Student: The target is a bacterial DNA-binding helix-turn-helix protein.

Its sequence is: MEGLDLLKIGEAIKIRRIKRRIHQTKLAEQLGISQTHLSNAENGRVMLSLKALLKLKRIFDCTLDELVDPENYDELGKKKEKVKRYKLVRCSE

The starting minibinder is: SFEALKSEQLAKLKADGDDEEKIKQFVMSQGFSEENSQEVAEVAEDEGYESAAIAFAILVFMMANQ

In silico complex, binder last:
Amino acid sequence: MEGLDLLKIGEAIKIRRIKRRIHQTKLAEQLGISQTHLSNAENGRVMLSLKALLKLKRIFDCTLDELVDPENYDELGKKKEKVKRYKLVRCSE
Amino acid sequence: SFEALKSEQLAKLKADGDDEEKIKQFVMSQGFSEENSQEVAEVAEDEGYESAAIAFAILVFMMANQ
Repeated sequence: MEGLDLLKIGEAIKIRRIKRRIHQTKLAEQLGISQTHLSNAENGRVMLSLKALLKLKRIFDCTLDELVDPENYDELGKKKEKVKRYKLVRCSE
Repeated sequence: SFEALKSEQLAKLKADGDDEEKIKQFVMSQGFSEENSQEVAEVAEDEGYESAAIAFAILVFMMANQ
């Protein structure tokens, strides 16, 4: 089974929660889970249930793709580009 | 890769039909609860087959992780 990228999913959740100015305890309450469980999910340690993810997408007014497969390109909710110089390093070798 | 998992689930969902009830019955036939199967079907209606494929892939991932 090819895995979900739990770190990217957790980052997308955390960023959206912070943008909405929702405390972690309040969001956990809305999802029906413990704050600890939400914290673990935001840090990429566990995967939230499908039910919890669907509640998140409704609260954040976004699509499921934006939470769990943010266009499969860059790791955060929309897109994040790391243009750091991997090629420059290889040229030194 | 998640893209490969998503593409695989999308193909399965489209092969079985394109209405909410058919998607629900297909997911149930794969061994998932009626609640989870309904959740996948609702995603397909609200967001389309690509998102439903993601929802189904999540269920498959969670089952394997037990």

Tutor: Every structure and every effect on binding here is a computational prediction, not a measurement.

Student: Is it correct that the binder swap A4R outperforms the starting design, our first reference?

Tutor: No, predicted performance is on par, so the reference stays. Neither alanine nor arginine at this spot in helix 1 makes a steady contact with the target.

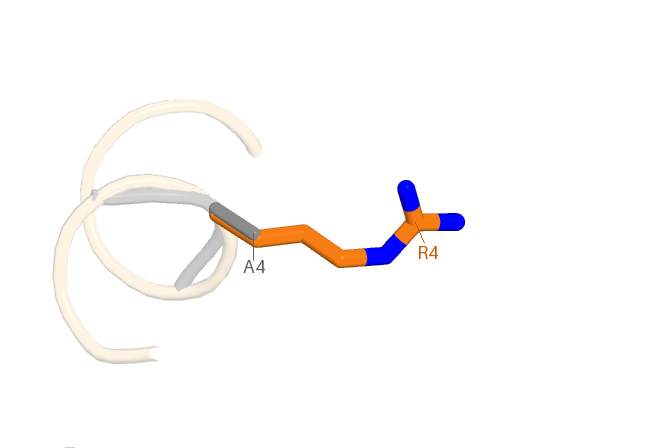
A4R, with the old side chain gray and the new one orange; target residues, blue in close-ups, are too distant to be drawn here. These views use one predicted model apiece and draw its polar contacts as dashes; a bond that most other predictions lack is treated as absent in the text.

Student: Does binding go down after L59Y?

Tutor: Yes, it is predicted to fall sharply. The binder's Leu59, in helix 4, rests against the target's Leu50, and with tyrosine no reliable pose emerges. The larger, hydroxyl-bearing ring probably fits poorly there.

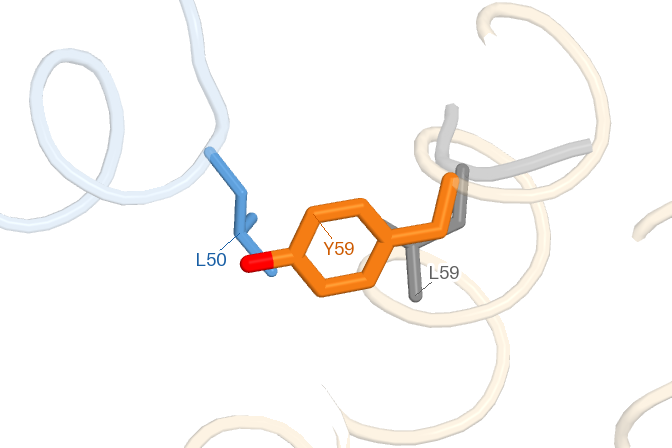
L59Y beside the target's Leu50.

Student: Which describes the S1R mutant, a stronger binder than the reference or a weaker one?

Tutor: Neither; it is expected to bind equivalently. Ser1, at the binder's tip, grazes the target's Glu2. Arginine only brushes the target's Met1 and Glu2, forming no salt bridge, and is not kept.

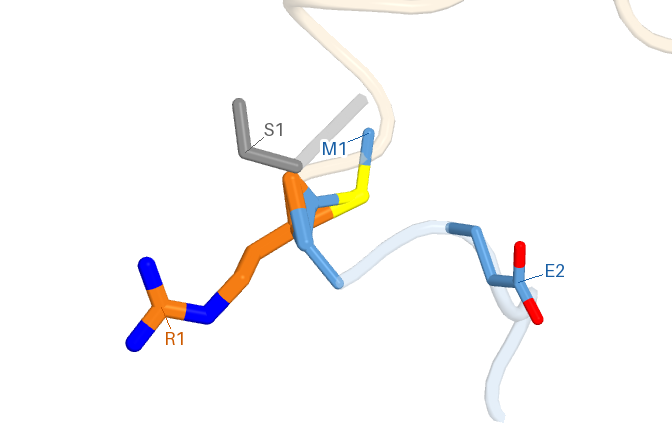
S1R with the target's Met1 and Glu2.

Student: Does F61W outperform the reference?

Tutor: Yes, in the prediction it does, and it becomes the reference. Phe61, in binder helix 4, lies against the target's Met1 and Leu4. Tryptophan keeps Leu4 and trades Met1 for Gly3, Leu6 and Met47. Its broader ring likely covers more of this nonpolar patch.

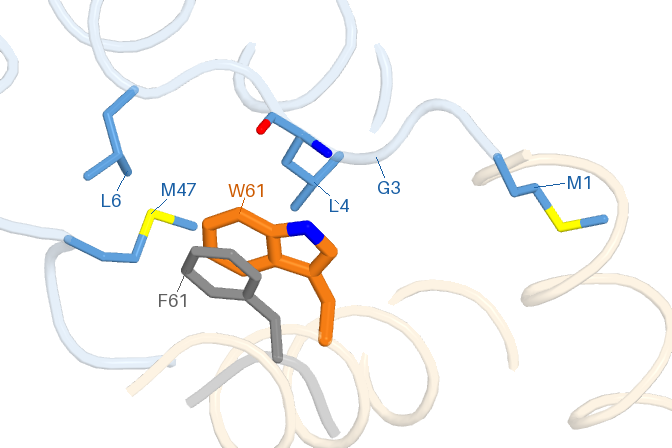
F61W among the target's Met1, Gly3, Leu4, Leu6 and Met47.

Student: Does M62Q reduce binding?

Tutor: Yes, modelled binding drops, so Met62 stays in binder helix 4. Both side chains contact the target's Met47, and glutamine adds a hydrogen bond to the backbone of target Leu48. That bond may not repay the cost of taking a polar amide out of water.

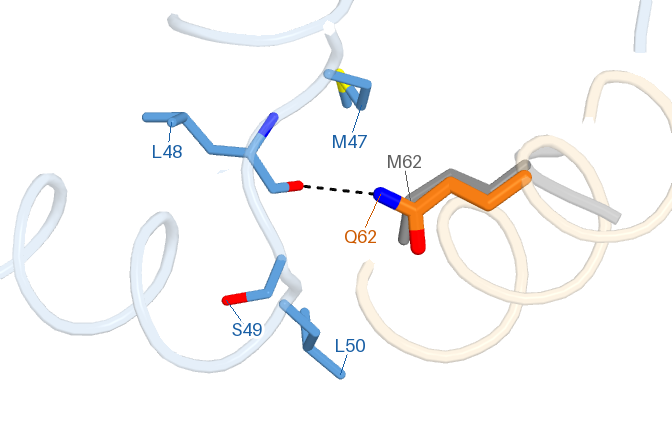
M62Q near the target's Met47, Leu48, Ser49 and Leu50.

Student: Is the E39L mutant stronger or weaker?

Tutor: It is a stronger binder by prediction, and the reference now carries both F61W and E39L. Glu39, in binder helix 3, leans on the target's Lys51 and Leu54. Leucine holds both and adds Leu50. Despite the nearby lysine, this site seems to suit a hydrophobic side chain better than an acid.

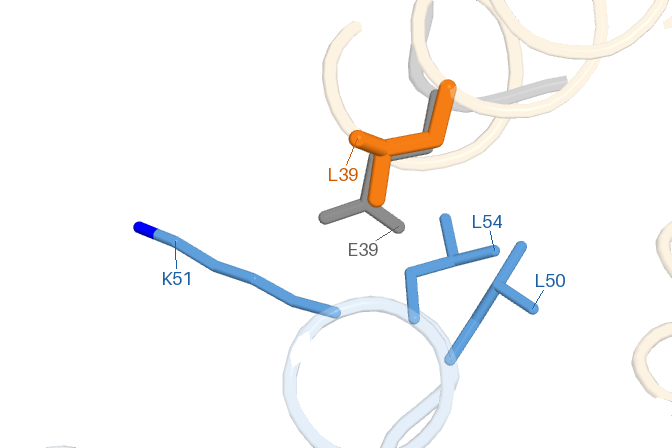
E39L with the target's Leu50, Lys51 and Leu54.

Student: On this new background, does L59Y beat the reference?

Tutor: No, it is predicted to underperform badly. The contact between binder Leu59 and target Leu50 again gives way to an uncertain pose. The two accepted swaps apparently do nothing to accommodate tyrosine.

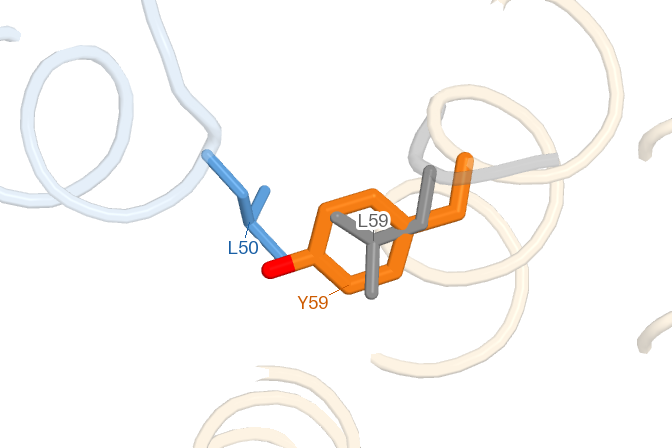
L59Y and the target's Leu50.

Student: Does binding fall with A55Q?

Tutor: Yes, computed binding falls steeply. Ala55, in binder helix 4, sits against the target's Leu50. Glutamine also reaches Leu54 and Leu64, but the binder's Val43 loses its hold on target Leu54. A long polar group wedged among leucines probably disrupts the surrounding fit.

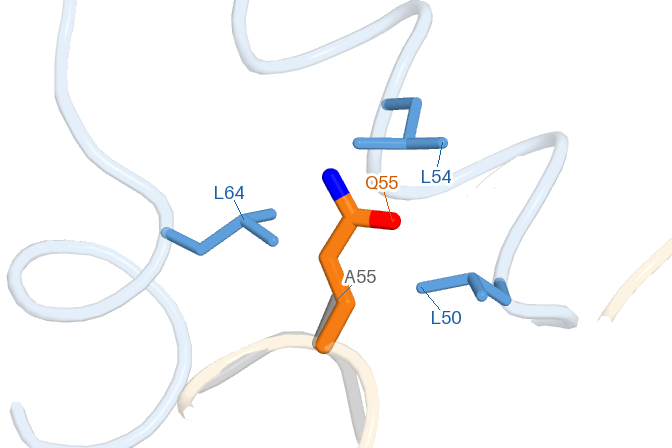
A55Q among the target's Leu50, Leu54 and Leu64.

Student: Does F2I make a stronger binder or a weaker one?

Tutor: A weaker one, as modelled. Phe2, in binder helix 1, spans the target's Gly3, Leu4, Val68 and Asp69. Isoleucine retains only Gly3 and Leu4, and seems too short to bridge the two stretches of target chain.

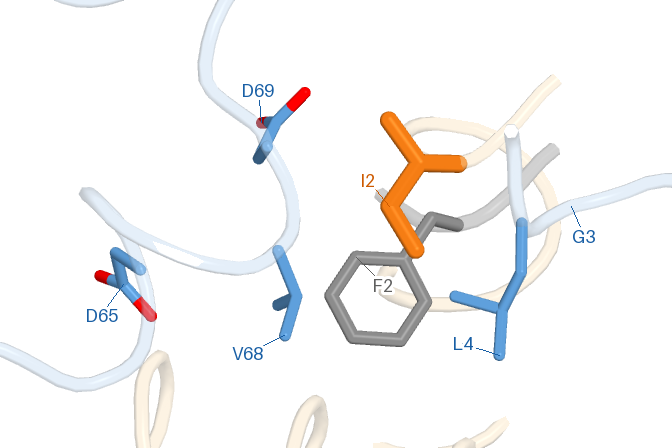
F2I with the target's Gly3, Leu4, Asp65, Val68 and Asp69.

Student: Is it fair to say that I54A outperforms the reference?

Tutor: Yes, by a large predicted margin, and it joins F61W and E39L in the reference. Ile54, in binder helix 4, contacts the target's Leu64 and Asp65, while alanine touches only Leu64. Elsewhere, binder Phe2 now reaches Asp65, and binder Glu3 gains a hydrogen bond to target Tyr73, though it also nears the like-charged Asp65. Removing bulk may let helix 1 settle better onto the target.

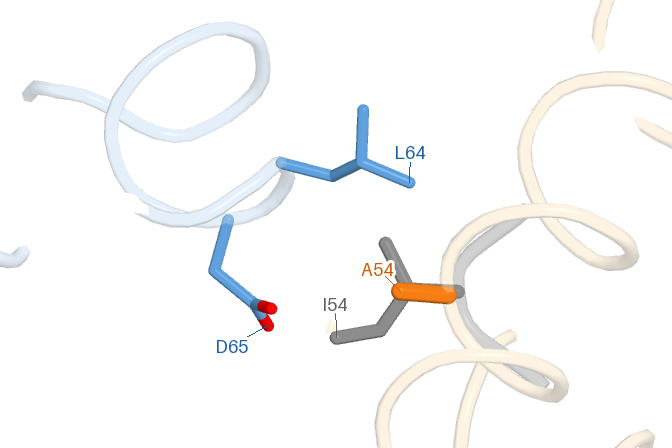
I54A beside the target's Leu64 and Asp65.

Student: Does L5V lower binding?

Tutor: Yes, binding is expected to decline, so the swap is dropped. Leu5, in binder helix 1, only skims the target's Met1, whereas valine sits more firmly against it. These contacts do not explain the loss.

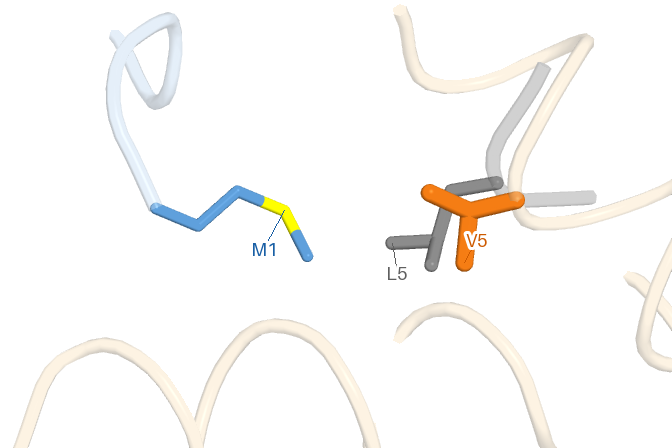
L5V next to the target's Met1.

Student: Which better describes F2H, stronger or weaker?

Tutor: Much weaker, according to the prediction. The binder's Phe2 now meets the target's Leu4, Asp65, Val68 and Asp69. Histidine loses Asp65, and binder Glu3 loses its hydrogen bond to target Tyr73. A smaller, more polar ring is probably a poor partner for target Leu4 and Val68.

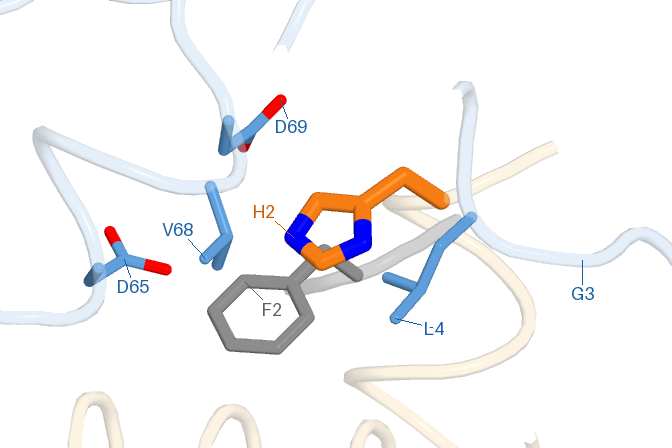
F2H with the target's Gly3, Leu4, Asp65, Val68 and Asp69.

Student: Does E47W do better than the reference?

Tutor: No, computed performance is on par, and the reference stands. Glu47, in binder helix 3, forms a salt bridge with the target's Lys57. Tryptophan instead lies along Lys57 and Arg58, while the bond from binder Glu3 to target Tyr73 disappears. The new packing may roughly offset the lost polar contacts.

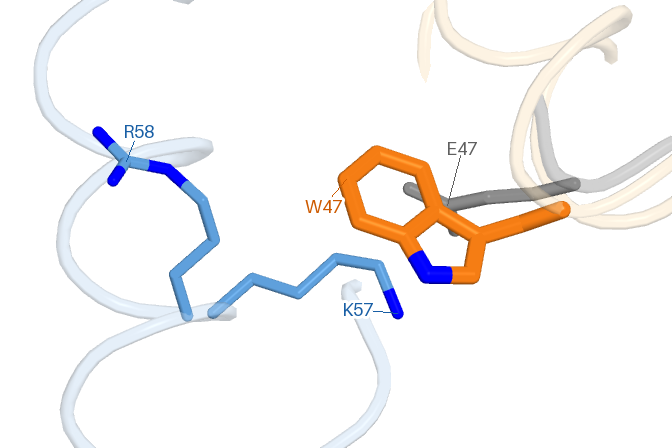
E47W beside the target's Lys57 and Arg58.

Student: After N36S, does binding go down?

Tutor: No, it is predicted to stay level, and Asn36 remains in binder helix 3. Either side chain only just reaches the target's Leu50, so little seems to be at stake.

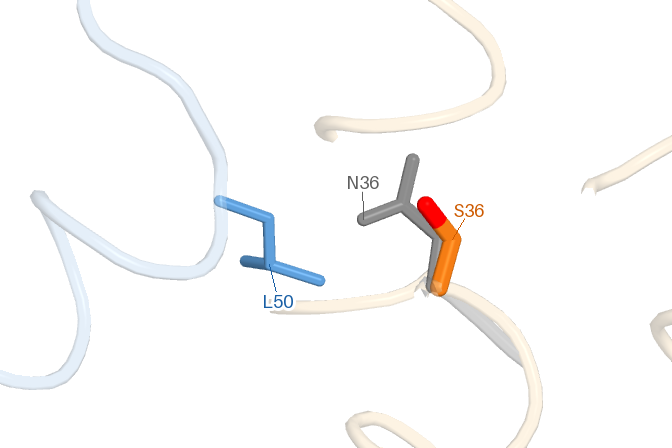
N36S near the target's Leu50.

Student: Is the F2R mutant stronger or weaker than the reference?

Tutor: Its modelled binding is much weaker, so the binder keeps Phe2. That ring contacts the target's Leu4, Asp65, Val68 and Asp69, but arginine finds no lasting partner. The binder settles in a different position, and its Glu3 leaves target Asp65, Asp69 and Tyr73. Despite the nearby acids, the site appears to need a large nonpolar ring.

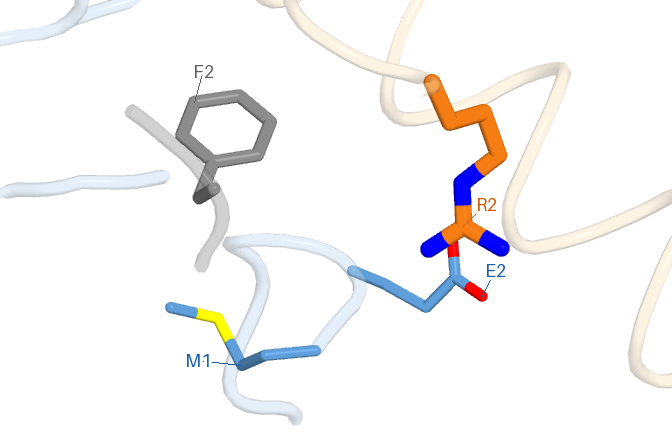
F2R with the target's Met1 and Glu2.

Student: Is it correct that E35R outperforms the reference?

Tutor: No, predicted performance is on par, so it is not adopted. Glu35, in binder helix 3, makes a salt bridge with the target's Lys51, and arginine puts a positive charge beside that lysine. The contacts alone do not explain why this is tolerated; perhaps water screens the charges.

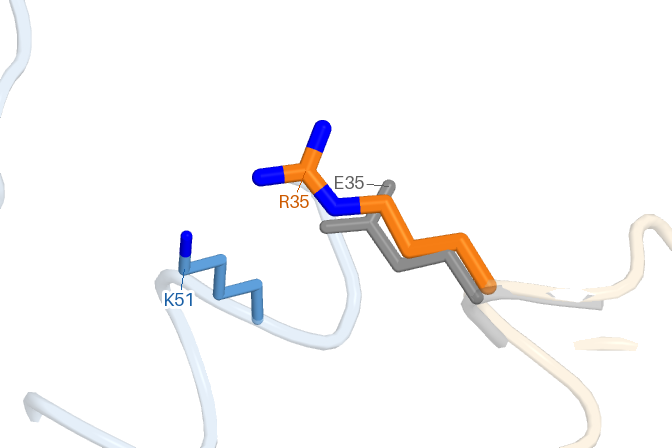
E35R beside the target's Lys51.

Student: What is the sequence of the overall best design?

Tutor: It carries F61W, E39L and I54A, and is predicted to bind far better than the start, with a confidently modelled interface. Its sequence is: SFEALKSEQLAKLKADGDDEEKIKQFVMSQGFSEENSQLVAEVAEDEGYESAAAAFAILVWMMANQ

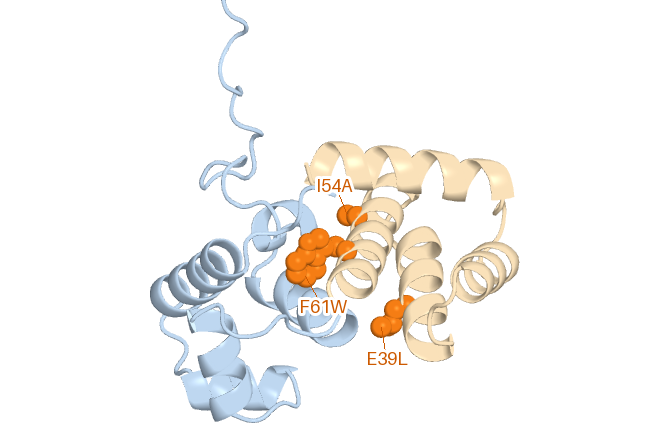
The whole complex, with the target pale blue, the binder pale orange, and the side chains from E39L, I54A and F61W as orange spheres.

Student: What does this target want from a binder?

Tutor: The predictions favor closely fitted hydrophobic side chains. Binder Phe2 bridges target Leu4 and Val68, while binder Trp61 and Met62 cover target Met47. Binder Leu39, Val43, Ile58 and Leu59 meet the target's Leu50, Leu53 and Leu54 patch. Alanine is favored at binder positions 54 and 55, against target Leu64 and Leu50. The salt bridges from binder Glu35 and Glu47 each appear replaceable. The predictions argue against added bulk at binder positions 54, 55 and 59, glutamine at 62, valine at 5, and giving up phenylalanine at 2.